The target is a translation elongation factor EFG/EF2 domain-containing protein from Actinomycetes.

Target sequence: MTEPRRFPPHPIRGVHVLRVPRGNCAPYINVTLDFEPAPEGFVFEAVDGVLDDWEWPEDVPSFLNHLVAGIEEELRHEDYGVVVATRAVLRHARAHQVDSGEYSFMLGGKYAVQEALGRAFGLTRRERGLH

Starting nanobody, numbered sequentially rather than by an antibody scheme: EVQLVESGGGLVQPGGSLRLSCAASGRHFSTYFMGWFRQAPGQEREFVALISHSDASTDYSDSAKGRFTISRDNAKNTVYLQMNSLKPEDTGVYFCAASFIRSMRGAYWGQGTQVTVSS

Modelled complex:
């Protein structure tokens, strides 16, 4: 029997999630994350310069907190069966006043994990049942 | 959604010591960079010390090096500043800060605790 799969099994860099609104209900999402092996558990940081163009710096901790929540919640999904040993690094993010917020950042985290899992284990969205 | 509460300030004579504590509430304490800053009346808030999410890295201002030690206890969601060899110029309100970004952009801030060093 093989060991439980560690996420990530190797560095997965440049995971870019871009979603552009197509209607009033669609969020704008634009984040780029690296996922790197860690000894254990989950660690997150954002590089200096992330969201420097955002006019209200008091929003930044809430946006990033929701991004992290999305990442961690998605990694805990039972269907993946991975051991979380992850350092996530936010390399770039952009937000728009009308179409971005806490929810869009949370979705960005979830979508980034889904993309990284596909790269890590060679799965497509169809193979994972994700769309 | 992180709340930070400082404690441990007080009046101390030059050469004395104080230990500040910052209790954090909320999720993901272990992933924050934690820092201490201070502000004297009529002056801008200035950096004192920073600790990474894992105790792996610390940084200090020139005035703090060799006298102050930052540490964290992730099990208790608490960061500490041990201040030794205190000087009158260390007087001020000391603030705890938490951020996912090392430069403390967009940090959560505490309300501060007063430290007074006088003879």
């Amino acid at each position: 029997m093989t060991e439980p799969r560690r996420f990530p099994p190797h560095p997965i860099r440049g995971v870019h999630v871009l979603r552009v609104p197509r209607g009033n209900c669609a969020p704008y999402i634009n984040v780029t994350l690296d996922f790197e092996p860690a000894p254990e558990g989950f660690v997150f940081e954002a590089v200096d310069g992330v969201l420097d163009d955002w006019e209200w710096p008091e929003d930044v901790p809430s946006f990033l907190n929701h991004l992290v929540a999305g990442i961690e919640e998605e990694l805990r999904h039972e269907d993946y069966g991975v051991v979380v040993a992850t350092r996530a690094v936010l390399r770039h993010a952009r937000a728009h006043q009308v179409d971005s917020g806490e929810y869009s950042f949370m979705l960005g985290g979830k979508y980034a994990v889904q993309e990284a899992l596909g790269r890590a284990f060679g799965l497509t969205r169809r193979e994972r049942g994700l769309h | 959604e992180v709340q930070l509460v400082e404690s441990g300030g007080g009046l101390v004579q030059p050469g004395g010591s104080l230990r500040l504590s910052c209790a954090a509430s909320g999720r993901h304490f272990s992933t924050y960079f934690m820092g201490w800053f201070r502000q004297a009346p009529g002056q801008e808030r200035e950096f004192v010390a920073l600790i990474s999410h894992s105790d792996a890295s610390t940084d200090y201002s020139d005035s703090a090096k060799g006298r102050f030690t930052i540490s964290r206890d992730n099990a208790k969601n608490t960061v500490y500043l041990q201040m030794n060899s205190l000087k009158p110029e260390d007087t001020g309100v000391y603030f705890c800060a938490a951020s996912f970004i090392r430069s403390m952009r967009g940090a959560y801030w505490g309300q501060g605790t007063q430290v007074t060093v006088s003879s």

All structures and binding outcomes here are computed predictions, and none has been measured.

## Round 1: R102I+Y108R

The R102I+Y108R variant is predicted to bind much more weakly than the parent, here the starting nanobody. Both positions are in CDR3, where Arg102 only grazes target Asp48 and Tyr108 rests against Pro61 in a target helix. Aromatic rings pair well with proline, so losing the tyrosine may hurt, but the variant has no reliable modelled pose and the two mutations cannot be separated.

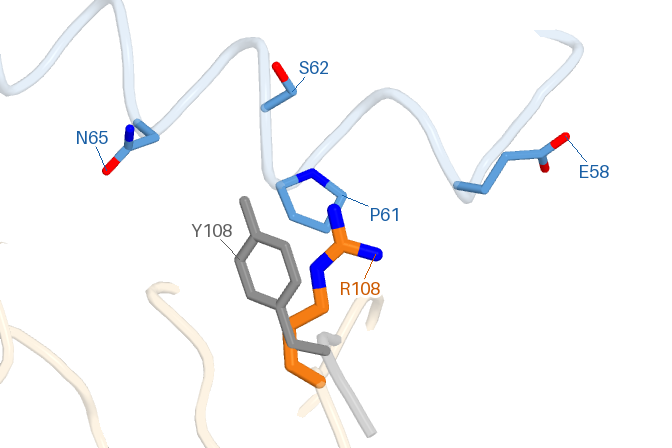
Y108R near target Pro61, Ser62 and Asn65, with the old side chain in gray, the new one in orange and target residues in blue. Each close-up shows one of several predicted models, with close polar atoms joined by dashes; the text counts only contacts that most of the models share.

## Round 2: T31W

On this prediction, T31W would make binding weaker. Thr31, in CDR1, lightly brushes the target strand at Phe42, Val43 and Phe44. The tryptophan variant cannot be placed with confidence, perhaps because there is too little room beside the strand for so large a ring.

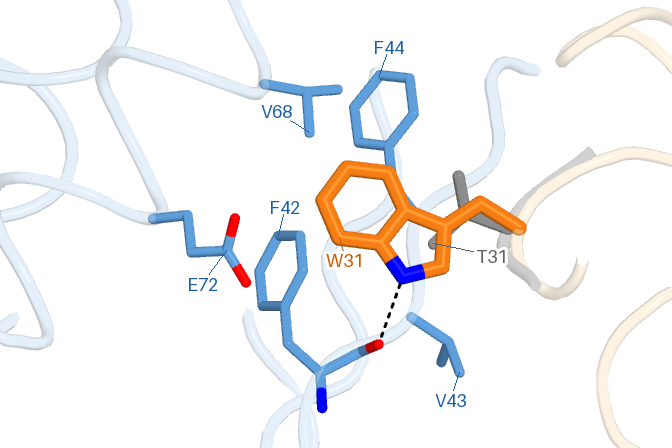
T31W beside target Phe42, Val43 and Phe44.

## Round 3: G106F+Y108W

When it comes to G106F+Y108W, predicted binding gets much worse. The parent's Gly106, in CDR3, sits just within reach of target Pro57, Val60 and Pro61, and Tyr108 leans on that same Pro61. Enlarging both could overcrowd this hydrophobic patch, though no dependable pose emerges to confirm it.

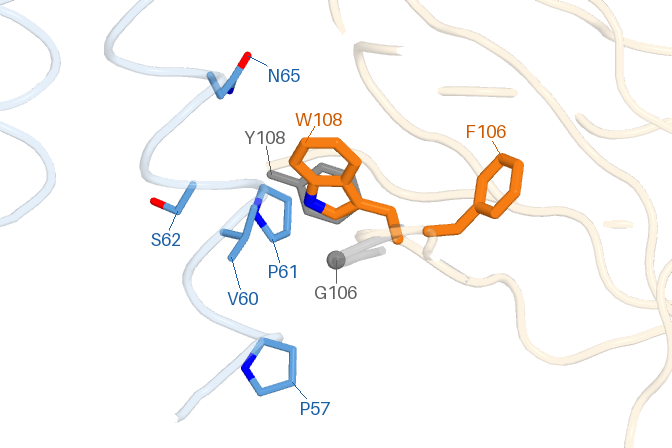
G106F+Y108W laid onto the parent's pose, near target Pro57, Val60 and Pro61.

## Round 4: S103Q+Y108N

For S103Q+Y108N, modelled binding is weaker than the parent's. In CDR3, Ser103 hydrogen bonds to the target's loop residue Asp48 through both backbone and side chain. Glutamine may be too long to keep that geometry, while asparagine at 108 offers target Pro61 no ring. The variant's pose is uncertain, and either change could be responsible.

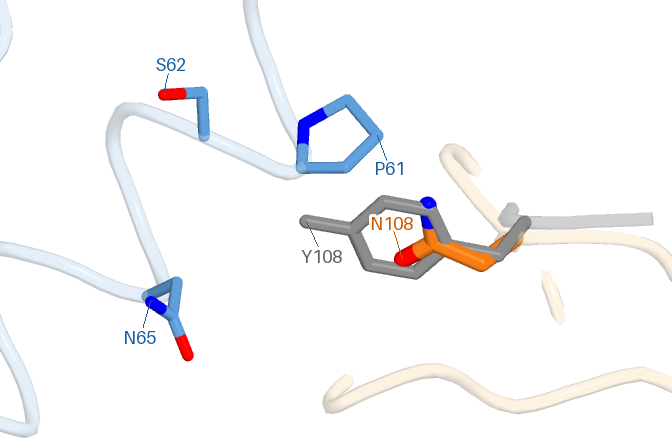
Y108N near target Pro61, Ser62 and Asn65.

## Round 5: G106W+Y108V

G106W+Y108V would, by this prediction, weaken binding sharply. Tryptophan adds great bulk where the binder's glycine skims target Pro57, Val60 and Pro61, and valine removes the aromatic face that covers Pro61. Again there is no trustworthy pose. Every Tyr108 replacement so far comes in a losing variant, but always alongside another mutation.

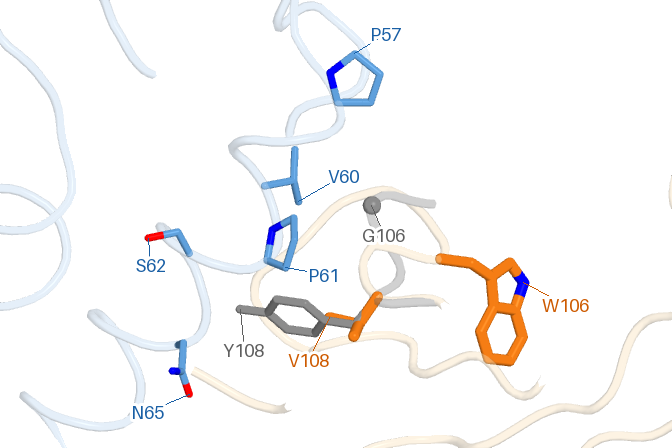
G106W+Y108V superimposed on the parent's pose, near target Pro57, Val60 and Pro61.

## Round 6: R105I

With R105I, predicted binding gets worse. Arg105, in CDR3, forms a salt bridge with target Asp52 and hydrogen bonds to the backbone of target Leu51 and Trp54. Isoleucine can do neither, and the variant finds no convincing placement. This acidic loop appears to want a positively charged partner.

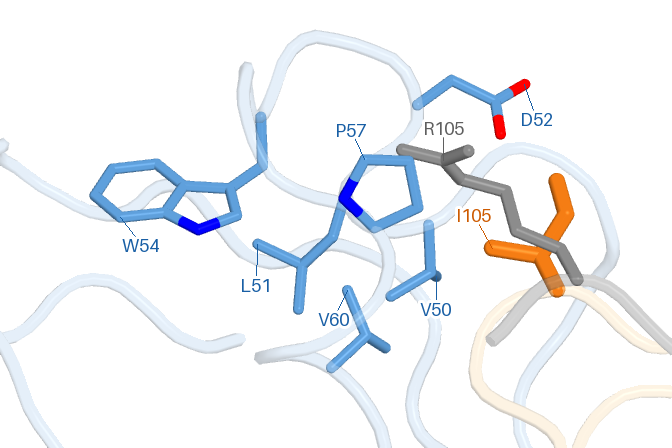
R105I near target Leu51, Asp52 and Trp54.

## Round 7: T31S

The T31S variant's computed binding is stronger than the parent's. Where threonine only brushes the target strand, Ser31 settles against Phe44 and hydrogen bonds to its backbone. Dropping the methyl group probably lets the hydroxyl approach more closely, which also fits the poor showing of tryptophan here. T31S is carried forward into the new parent.

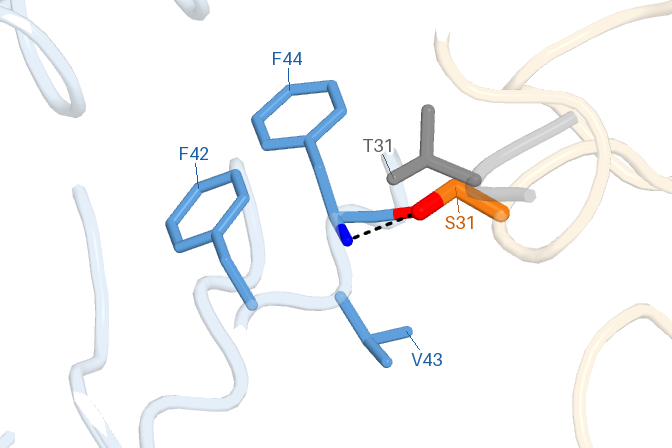
T31S beside target Phe42, Val43 and Phe44.

## Round 8: S103D+R105G

On this prediction, S103D+R105G would weaken binding. Binder position 103 loses its backbone hydrogen bond to target Asp48 and lies against Pro61 instead. Gly105 gives up the contacts with target Leu51 and Asp52, merely grazing Pro61, and binder His53 loses its hydrogen bond to target Glu45. Adding a negative charge while removing a positive one plausibly drives CDR3 away from the acidic loop.

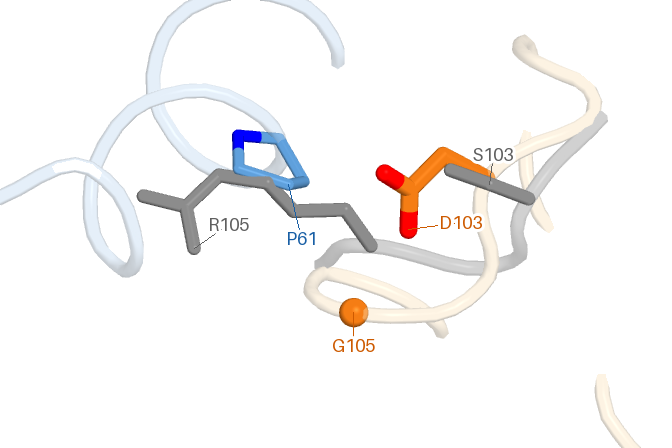
S103D+R105G near target Pro61, with the parent laid onto the new pose.

## Round 9: I101L+R105K

As for I101L+R105K, predicted binding gets much worse. The parent's Ile101, in CDR3, nestles against target Ala46, Asp48 and Val50, while Arg105 engages target Leu51 and Asp52. Both swaps look conservative, but leucine branches differently from isoleucine and lysine offers fewer hydrogen bond donors than arginine. With no credible pose, this round alone cannot say which matters.

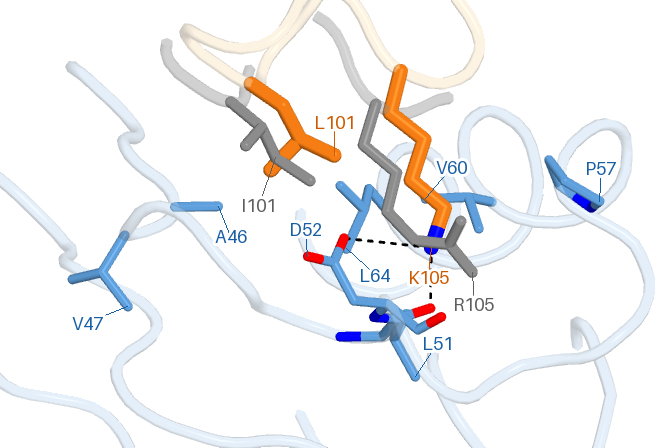
I101L+R105K near target Ala46, Leu51 and Asp52.

## Round 10: R105K

R105K alone gives predicted binding on par with the parent's. Lys105 keeps the salt bridge to target Asp52, although the contacts with target Leu51 disappear and binder Ile101 slips off target Val50. Charge therefore seems to be the main requirement at 105, which points to I101L, alone or in combination, as the problem in round 9. The parent keeps its arginine.

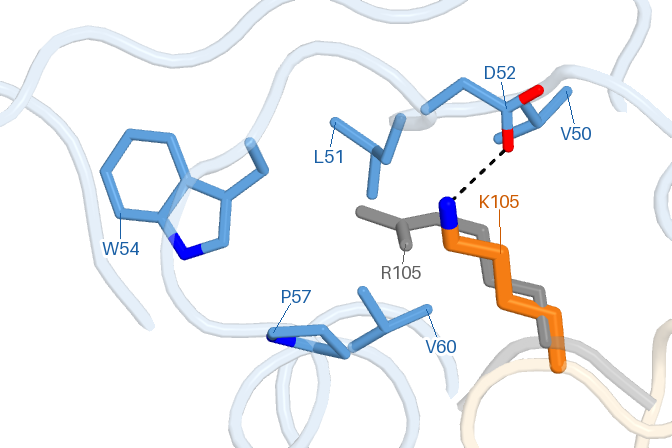
R105K near target Leu51, Asp52 and Trp54.

## Round 11: F100I+S103H

The prediction is that F100I+S103H would make binding far weaker. Phe100, in CDR3, sits between target strand and helix, touching Phe44, Leu64, Asn65 and Val68, while its backbone hydrogen bonds to that of target Ala46. Isoleucine likely fills this space poorly, and histidine could disturb the bond from the backbone of binder residue 103 to target Asp48. The pose is unresolved, so neither explanation can be singled out.

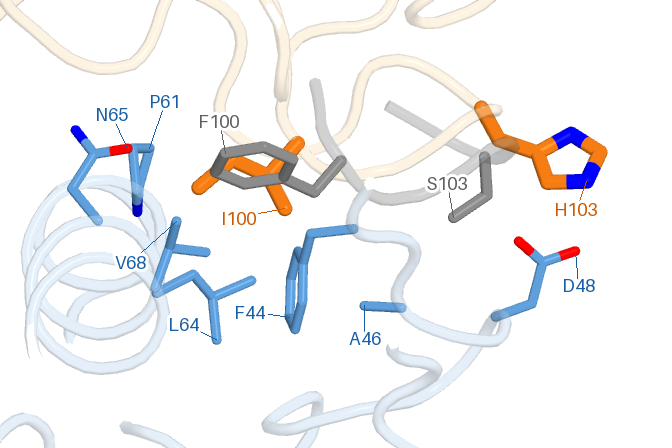
F100I+S103H among target Phe44, Ala46, Asp48, Leu64 and Val68.

## Round 12: H53Q+G106L

When it comes to H53Q+G106L, predicted binding gets better. In CDR2, Gln53 trades histidine's hydrogen bond with target Glu45 for one to the Phe44 backbone, and lies against Val43. Leu106 makes real hydrophobic contact with target Pro57 and Val60, which glycine hardly reaches.

Together these gains apparently outweigh the loss of Ile101's contact with target Val50 and of the hydrogen bonds from Ser103 and Arg105 to target Asp48 and Leu51. Both mutations join the parent.

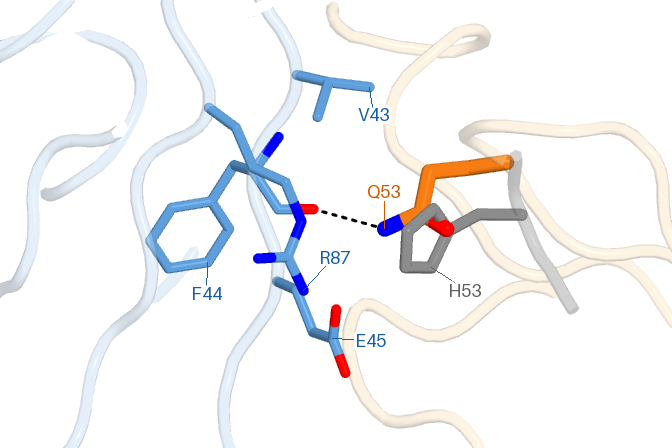
H53Q beside target Val43, Phe44 and Glu45.

## Round 13: H28F+R105K

The H28F+R105K variant is modelled as binding more strongly than the parent. In CDR1, His28 touches target Val68 and hydrogen bonds to Glu72, whereas Phe28 spreads across the helix at Asn65, Val68 and Ala69. The salt bridge from binder position 105 moves from target Asp52 to Asp48. Binder Arg27 gains a salt bridge with target Glu73, while Phe100 loses touch with target Asn65.

R105K made little difference earlier, so the phenylalanine's nonpolar fit is the likelier cause, though it is never tested alone. Both are carried forward.

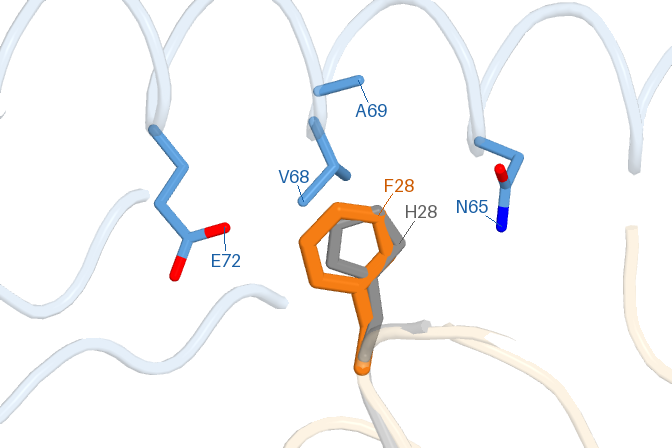
H28F against target Asn65, Val68, Ala69 and Glu72.

## Round 14: F28Y+K105R

On this prediction, F28Y+K105R would make binding weaker. Tyr28 keeps phenylalanine's helix contacts and also reaches target Glu72, and Arg105 moves the salt bridge from target Asp48 back to Asp52. However, binder Arg27 loses its bridge to target Glu73. The added hydroxyl may unsettle CDR1, a reminder that touching more of the target need not help.

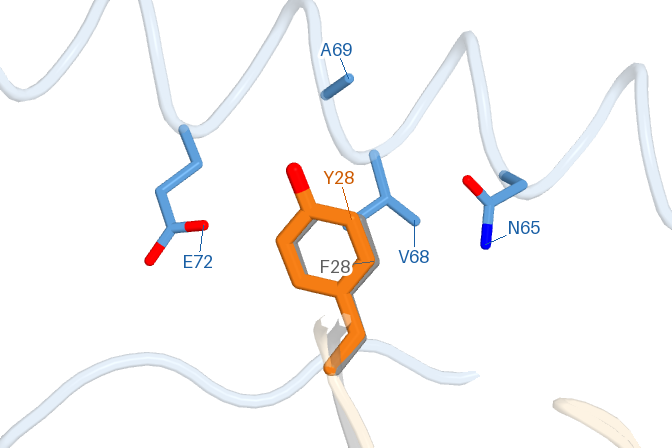
F28Y against target Asn65, Val68, Ala69 and Glu72.

## Round 15: M104L+L106A

With M104L+L106A, predicted binding improves. Binder position 104, in CDR3, makes no lasting target contact as either methionine or leucine. Ala106 keeps leucine's contact with target Val60 but touches Pro61 instead of Pro57. Binder Phe100 regains target Asn65, and Lys105 leaves target Asp48, pairing with Asp52 instead.

A smaller side chain at 106 may seat CDR3 better, but an indirect effect of Leu104 on loop shape is also possible. Both enter the parent.

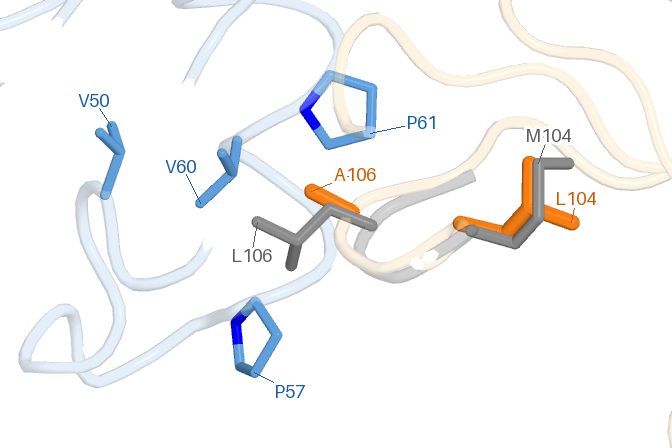
M104L+L106A near target Pro57, Val60 and Pro61.

## Round 16: F28Y+K105F

For F28Y+K105F, computed binding is far weaker than the parent's. Phe28 now lies on target Val68, Ala69 and Glu72, but Tyr28 retains only Val68, and binder Arg27 again loses target Glu73. Phe105 rests against target Asp52 and Pro57 but cannot form the salt bridge. New contacts from Ile101 to target Leu64 and from the Ser103 backbone to target Asp48 apparently fail to make up for these losses.

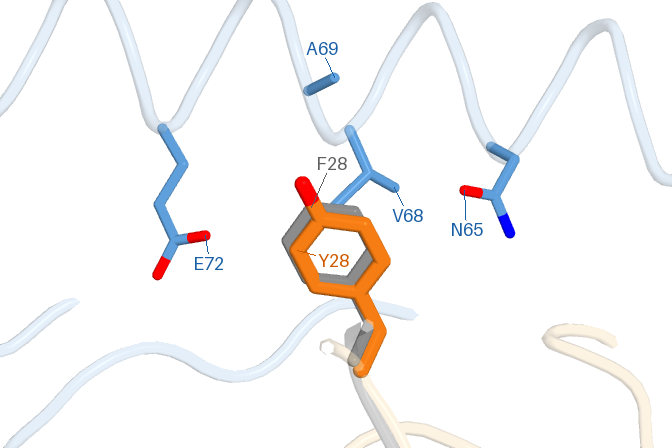
F28Y near target Val68, Ala69 and Glu72.

## Round 17: R27F+A107P

R27F+A107P would, according to the prediction, weaken binding greatly. Arg27, in CDR1, bridges to target Glu72 and Glu73, while Phe27 holds on to nothing. Binder position 107 only skims target Pro61 before and after, yet CDR3 rearranges. Lys105 loses target Asp52, Ala106 loses Pro61, Ile101 shifts from Ala46 to Val50 and Leu51, and the Ser103 backbone gains a bond to Asp48. Both the missing charge and proline's constraint on the loop could contribute.

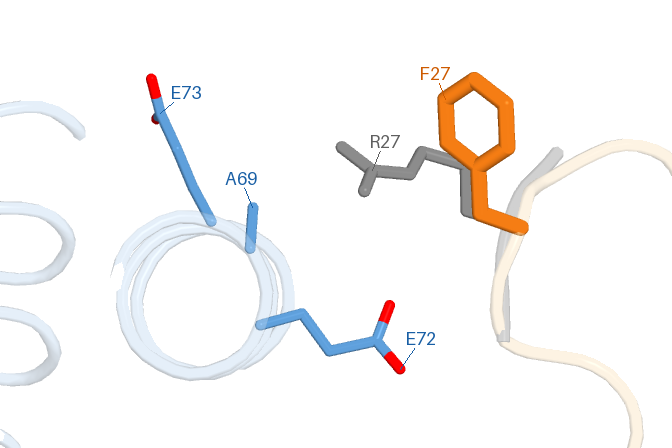
R27F near target Ala69, Glu72 and Glu73.

## The design and its interface

The best design is the round 15 variant, which differs from the start by H28F+T31S+H53Q+M104L+R105K+G106A. It has a confidently modelled interface and is predicted to bind far better than the starting nanobody.

Final sequence: EVQLVESGGGLVQPGGSLRLSCAASGRFFSSYFMGWFRQAPGQEREFVALISQSDASTDYSDSAKGRFTISRDNAKNTVYLQMNSLKPEDTGVYFCAASFIRSLKAAYWGQGTQVTVSS

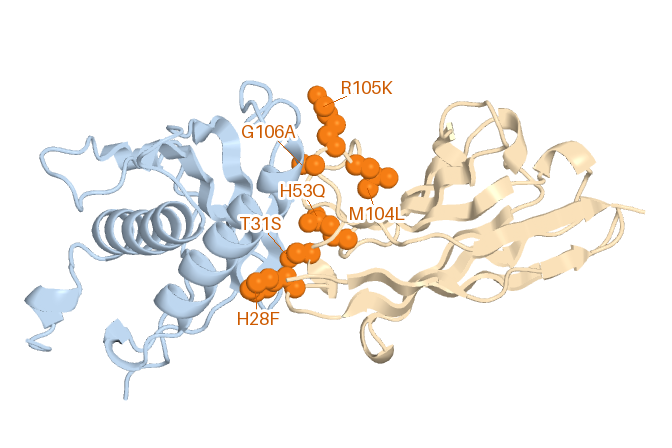
The whole final complex, with the target in pale blue, the binder in pale orange and the side chains that differ from the start as orange spheres.

The predictions favor a binder that covers the target's strand and helix with well-fitted nonpolar groups. Phe100 sits centrally against target Phe44, Leu64 and Val68, with Ile101 beside it and Phe28 further along the helix. Tyr108 covers target Pro61, and position 106 suits a modest aliphatic residue, alanine in the best design.

They also favor polar groups that reach the exposed backbone of target Phe44, as Ser31 and Gln53 do, and a small hydrogen bond donor at binder position 103 for target Asp48. Positive charges belong opposite the acidic patches: Arg27 for target Glu72 and Glu73, and lysine or arginine at 105 for target Asp52.

The predictions argue against bulk at binder position 31, loss of charge at 105 and probably leucine at 101. On the less certain evidence of paired mutations, they also disfavor large aromatics at 106, tyrosine at 28, proline at 107, and replacing Arg27, Phe100, Ser103 or Tyr108.